Editing a minibinder against 5'-deoxynucleotidase

The target is a 5'-deoxynucleotidase, an enzyme that removes phosphate from deoxynucleotides. Its site combines helices and loops, with exposed backbone and small hydrophobic patches among many charged side chains.

Target sequence: MDALEAGFALKDERRTGWQLRGVDDPESVAAHTWGVSLLCLAFADEAGVDPDRALRLAVVHDLAEARTGDVPTRVDPSKQPLSAEEKERRERAAMAELARPFPPIEEAWEAYERRDTHVARFVKDMDLVDMCLQALAYERGERYAGEFDSEFAALDEFFATAEPRLSTDVGRRLFEETRARYEALRERGTDE

The binder has 64 residues and meets the site with two helices.

Starting design: RRRRRRRIKAFQKFLRLLQRKLAAAKRDLANSDDDDDAEFNGDTIKYYEYYIDEAEKMIKALQQ

Structure prediction before any mutation:
């Protein structure tokens, strides 16, 4: 019960990447996980993967963040407070507490983290597409309000971090369609 | 104008959350049972200290 209650903290945990851009009351990690799961069900057939396997990986992929917090990927490595090695070590420690009582959850998370199967790479791409779709939604709804002098004046960084990490054809197609819609909104905003 | 004020409020809300999380992580470090727990909690402190600094910088920039 204690491990289960700890994992349920994801329902209240906000996505750090949106908070860093000044989005008020952004989606929870659990809401993001739901979006990834929906994408997995919608596109598994196109990707040639078993939707049930994809869903299992999607549901647990961010469970460690209930303990570690959400550490967003940045284009500039100097803006990362923790190294990739530190992040992985912390995630494994968190999952030892959260998932070891639940072997199916631990097994699904390990399969996802190894990233050595097509289904795991597909789920990672849906994770990245979910992030980009959310950025599009925030731009369209003007939830990312105001300007500041960062190297990314809008939500462009989320697309910049996603693009090089995509590894499937379906992921690249969905990313490109999402980015095109985002850029169209940005151009309207600059056409005074 | 109003967008700037909304962003300041969002960052101030984020800063308050980070400060609570940092205080909790410092208590967890003080109560750590072994070296692995202490390392985990130390990294948690490092994480929150970094983002507190970032949030403060953003608030200052938006107020100028």

All structures and effects on binding here are a model's predictions, plausible but unmeasured.

Trial 1 changes binder Lys46 to Arg and ranks about the same as the start. Both side chains form a salt bridge with target Glu86, and arginine trades contact with Leu82 for a hydrogen bond to the Pro81 backbone. The start remains the working design.

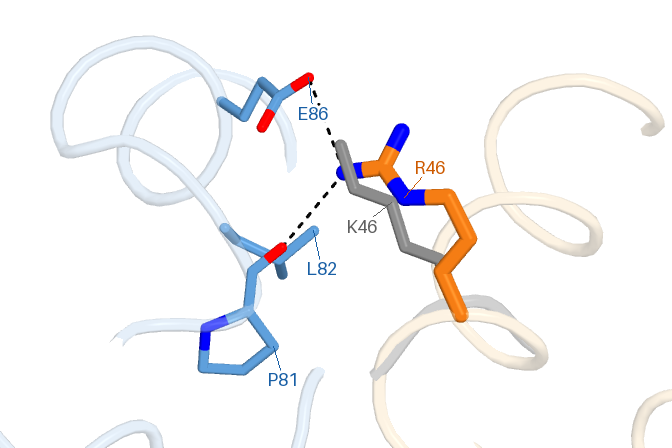
Lys46 to Arg near target Pro81, Leu82 and Glu86, with the old side chain gray, the new one orange and target residues blue. The close-ups each come from a single predicted structure, whose polar contacts are dashed; some don't hold up in repeat predictions, and the text doesn't count them.

Trial 2, Arg7 to Ser, is expected to give a stronger binder. Arginine lies against target Ala145 and hydrogen bonds to its backbone, whereas serine does both with Gly22 as well as Ala145. A small hydroxyl side chain seems well suited to bridging these two loops. Nearby, binder Arg3 gains contacts with target Glu142 and Tyr144. Ser7 enters the working design.

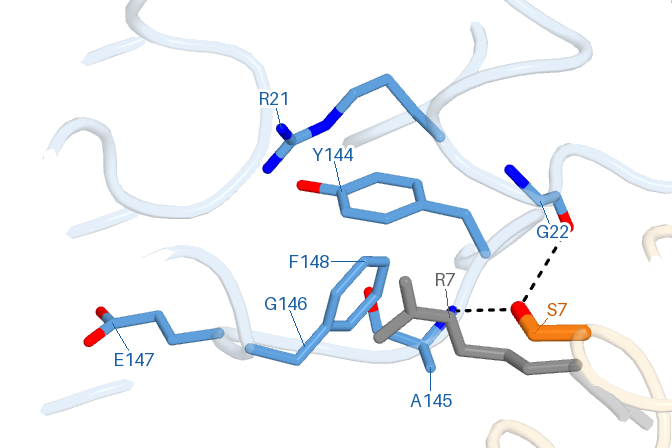
Arg7 to Ser beside target Gly22, Tyr144 and Ala145.

In trial 3, Phe11 to Tyr leaves the ranking essentially unchanged. Either ring rests on target Leu20, Arg21 and Gly22. The added hydroxyl bonds to the Leu20 and Gly22 backbones, but contact with Phe148 goes and binder Ser7 no longer packs against Gly22, perhaps cancelling the gain. Phe11 stays.

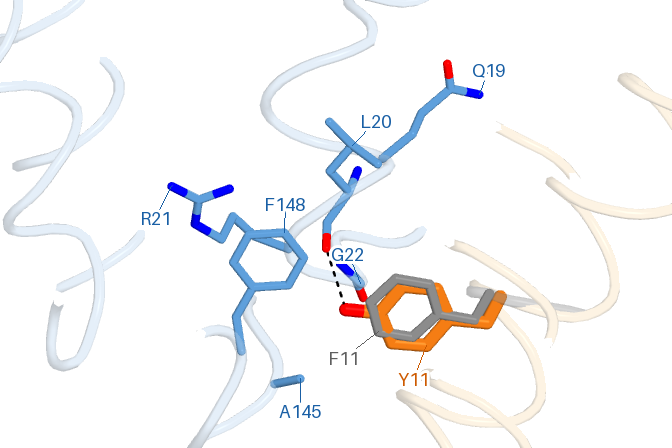
Phe11 to Tyr beside target Leu20, Arg21 and Gly22.

Trial 4 changes Tyr50 to Met and ranks better. Methionine gives up a hydrogen bond to the backbone of target Lys79 while still lying against Lys79 and Pro81. Binder Glu54 now reaches target Leu20 and pairs with Arg74, although binder Tyr47 loses its hydrogen bond to Thr16. The slimmer, flexible side chain may let the second helix settle more favorably. Met50 is kept.

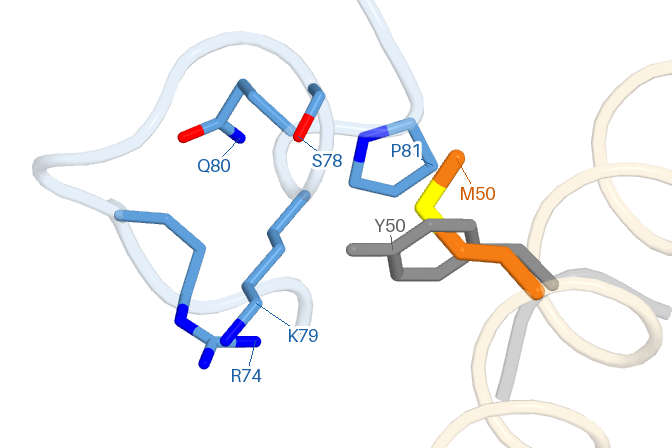
Tyr50 to Met near target Arg74, Lys79 and Pro81.

Arg6 to Leu, in trial 5, ranks level with the working design. Arginine forms a salt bridge with target Asp24 but also sits near the positive Arg143. Leucine touches both, and removing an attraction and a repulsion together plausibly evens out. The edit is dropped.

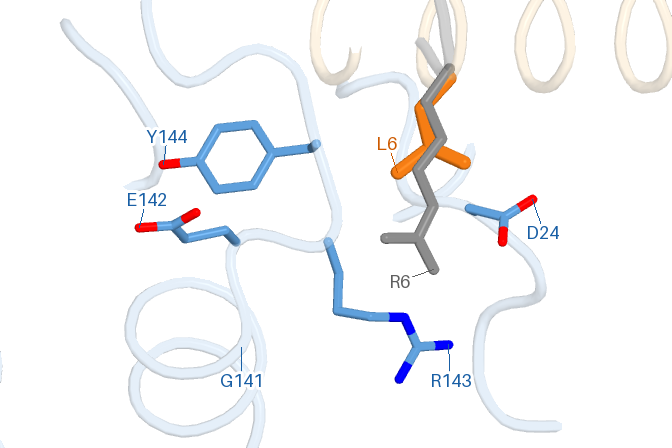
Arg6 to Leu near target Asp24 and Arg143.

Trial 6 combines Phe14 to Leu with Tyr51 to His and is expected to give a far weaker binder. Leu14 retains the contacts with target Gln19 and Leu20, while His51 keeps Leu20 but loses Thr16. The binder shifts, separating its Phe11 from target Leu20, its Glu39 from Arg89 and its Phe40 from Arg67. Large rings around Leu20 may hold the helices in place, though neither edit can be blamed alone. Both are discarded.

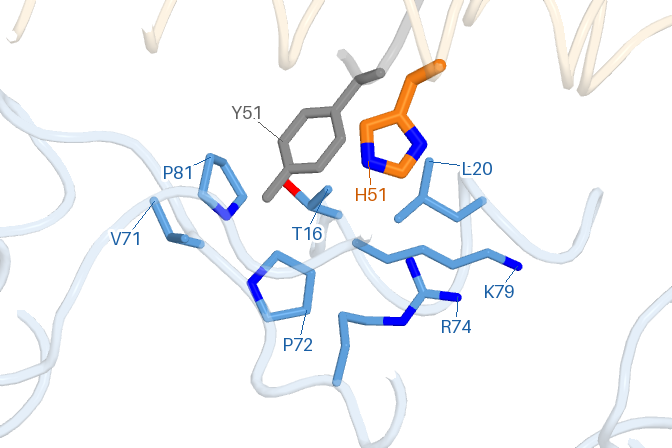
Tyr51 to His near target Thr16 and Leu20.

With Phe40 to His, trial 7 ranks worse. Phenylalanine spreads across target Arg67, Thr68 and Arg90. Histidine keeps only Arg90, including the backbone hydrogen bond, and binder Glu39 loses its salt bridge to Arg89. In this setting the smaller, more polar ring appears to cover the patch less well. Phe40 stays.

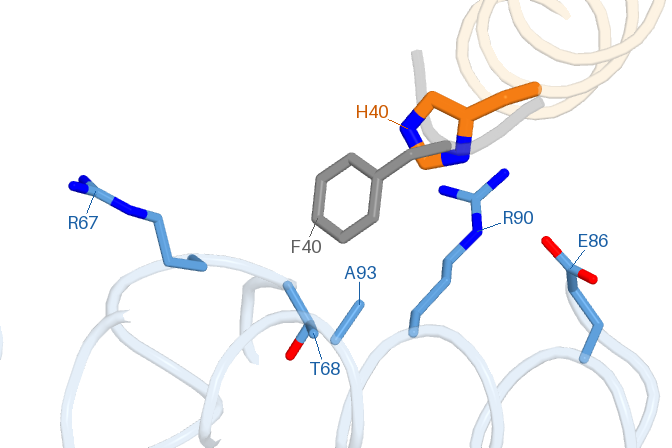
Phe40 to His beside target Arg67, Thr68 and Arg90.

Trial 8 pairs Arg6 to Met with Tyr47 to Ile, and the result is expected to be a stronger binder. Met6 touches target Asp24 and Arg143, as leucine did. Ile47 keeps tyrosine's contacts with Val71 and Pro81 and adds Leu82, a hydrophobic group that suits a branched aliphatic side chain. The neutral result for Leu6 points toward Ile47 as the cause, but neither edit is isolated. Both are carried forward.

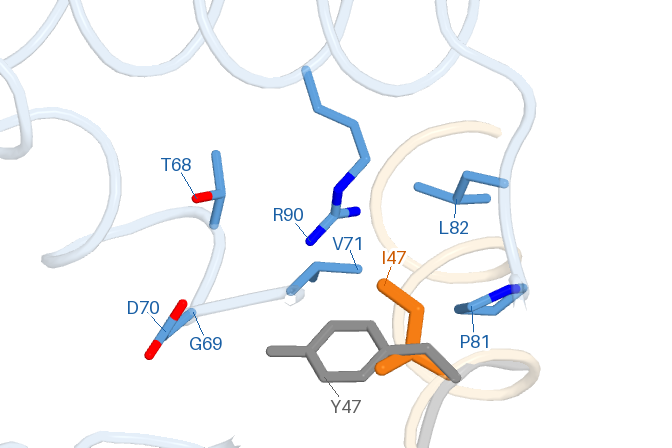
Tyr47 to Ile among target Val71, Pro81 and Leu82.

Trial 9, Lys57 to Ala, makes no appreciable difference to the ranking. Neither residue holds a lasting contact with the target, which probably explains this. Lys57 is retained.

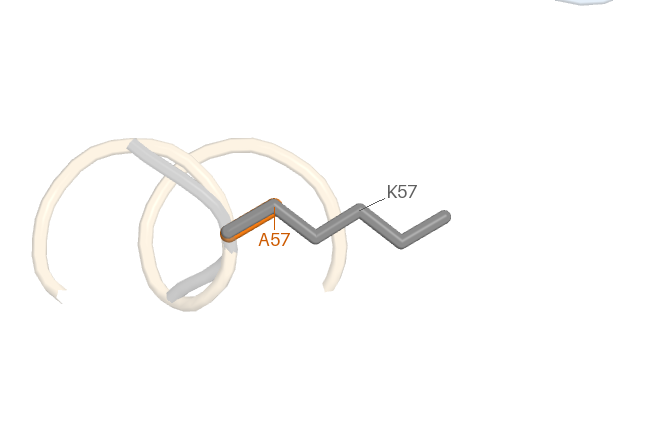
Lys57 to Ala, with no target residue close enough to draw.

In trial 10, Asp43 to Glu ranks about the same. Both acids touch target Leu82 and Arg90 and lie near the negative Glu86. The longer glutamate adds salt bridges to Arg89 and Arg90, which may earn little because water competes for surface charges. Asp43 stays.

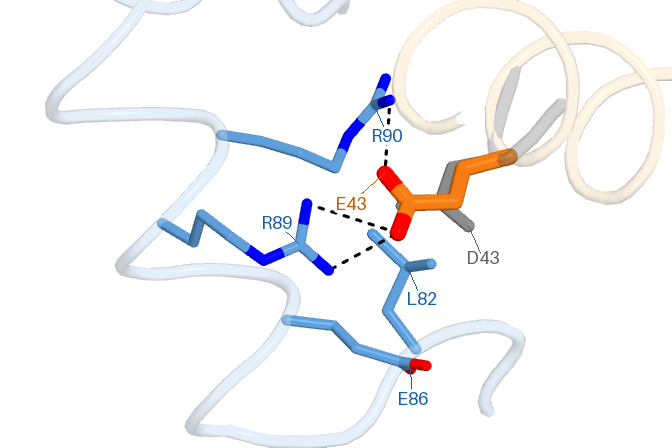
Asp43 to Glu near target Leu82, Glu86, Arg89 and Arg90.

A weaker binder is expected from trial 11, Ser7 to Ala. Alanine still touches target Ala145, but loses contact with Gly22 and the hydrogen bonds to both backbones. Since the edit removes only the hydroxyl, small size alone seems insufficient here. The working design keeps Ser7.

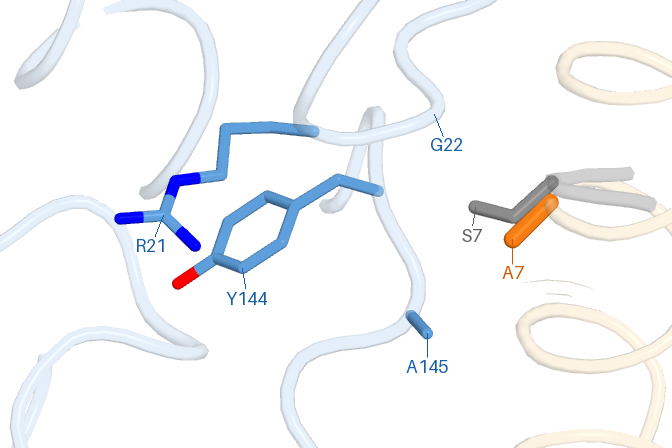
Ser7 to Ala near target Gly22 and Ala145.

Trial 12 joins Phe40 to His with Thr44 to Ser and ranks on a par with the working design. His40 loses target Thr68, but this time it touches Arg67 and hydrogen bonds to Arg67 and Arg90. Ser44 preserves threonine's bond to Arg90. The new polar contacts may offset the lost packing. Ser44 cannot take sole credit for the difference from trial 7, because binder positions 6 and 47 have also changed. Neither edit is adopted.

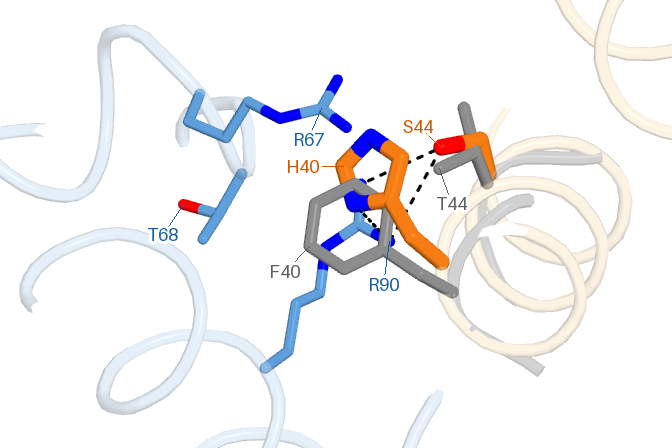
Phe40 to His and Thr44 to Ser beside target Arg67, Thr68 and Arg90.

Met6 to Leu and Leu17 to Glu, together in trial 13, leave the ranking about where it is. Leu6 matches methionine's contacts with target Asp24 and Arg143. Glu17 turns a glancing contact with Gln19 into a hydrogen bond, with no evident benefit. Both edits are set aside.

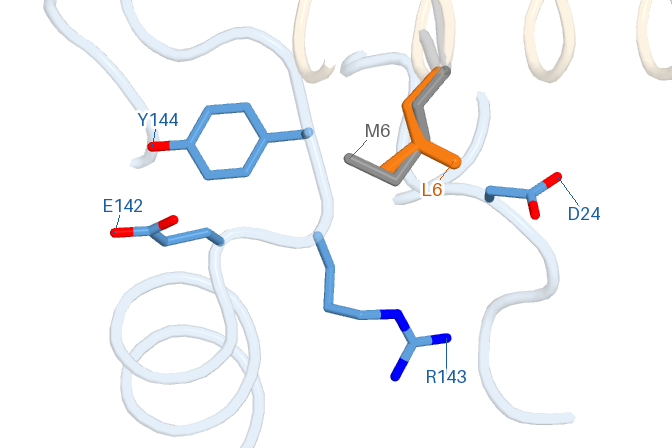
Met6 to Leu near target Asp24 and Arg143.

Trial 14 changes Glu39 to Leu and Met58 to Ala, and is expected to bind about equally well. Leu39 only grazes target Arg89, where glutamate makes a salt bridge. Met58 brushes Leu20 and Phe148, while Ala58 rests against Phe148. Neither original side chain looks essential, but the working design is unchanged.

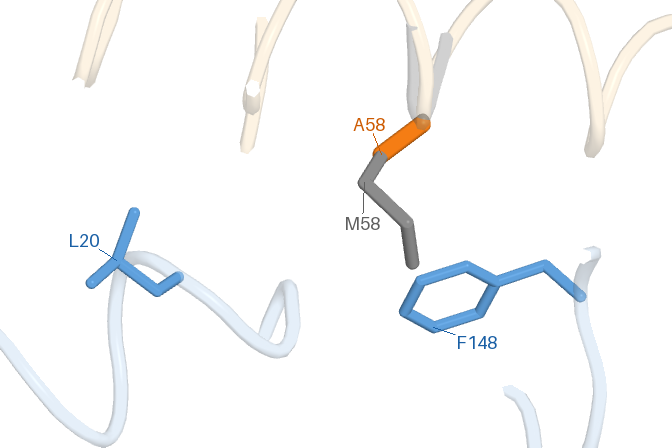
Met58 to Ala near target Leu20 and Phe148.

Trial 15, Ser7 to Val, ranks worse. Like alanine, valine touches target Ala145 but loses Gly22 and both hydrogen bonds. Binder Met6 also leaves target Asp24 and Arg143, while binder Ala10 and Lys13 pick up Asp24. The missing hydroxyl is the likeliest cause shared with trial 11, and Ser7 stays.

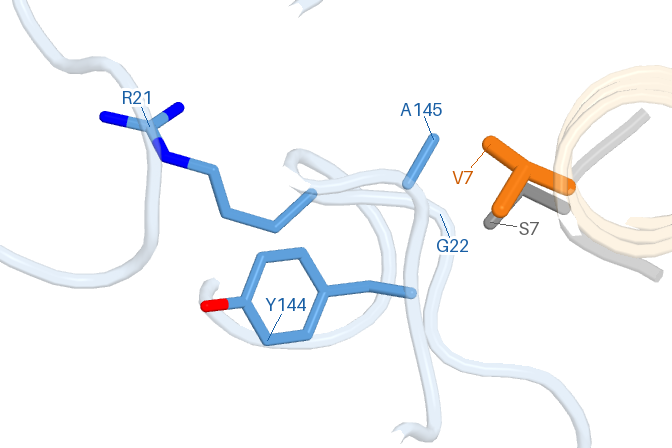
Ser7 to Val near target Gly22 and Ala145.

The best design is the one from trial 8, carrying Arg6 to Met, Arg7 to Ser, Tyr47 to Ile and Tyr50 to Met. It ranks far better than the start, and its interface is predicted with confidence.

Final design: RRRRRMSIKAFQKFLRLLQRKLAAAKRDLANSDDDDDAEFNGDTIKIYEMYIDEAEKMIKALQQ

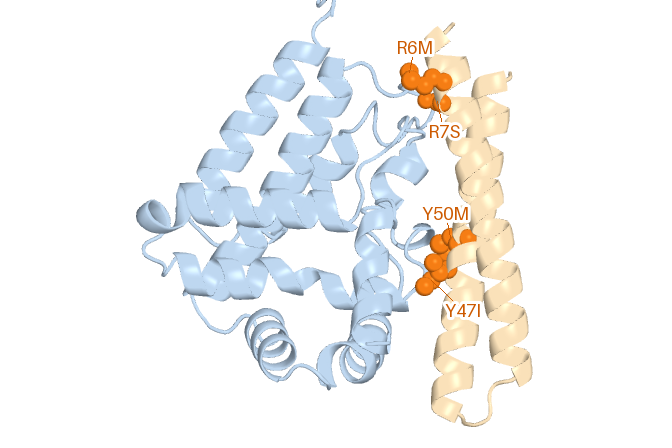
The final complex, with the target pale blue, the binder pale orange and side chains that differ from the start as orange spheres.

On the binder's first helix, the predictions favor a small hydrogen bonding residue at position 7, where serine links the backbones of target Gly22 and Ala145. They also favor keeping large aromatic rings around target Leu20, supplied by Phe11, Phe14 and, from the second helix, Tyr51. That helix does best with aliphatic side chains near target Pro81: Met50 and, less certainly, Ile47. Its Phe40 covers target Arg67, Thr68 and Arg90, supported by a hydrogen bond from Thr44, while its Glu54 pairs with Arg74.

The predictions disfavor nonpolar residues or arginine at position 7, shrinking positions 14 and 51 together, and histidine at 40 when it fails to engage target Arg67. Binder positions 6, 46 and 57 tolerate the substitutions tried, and extra surface salt bridges or hydrogen bonds bring little predicted gain.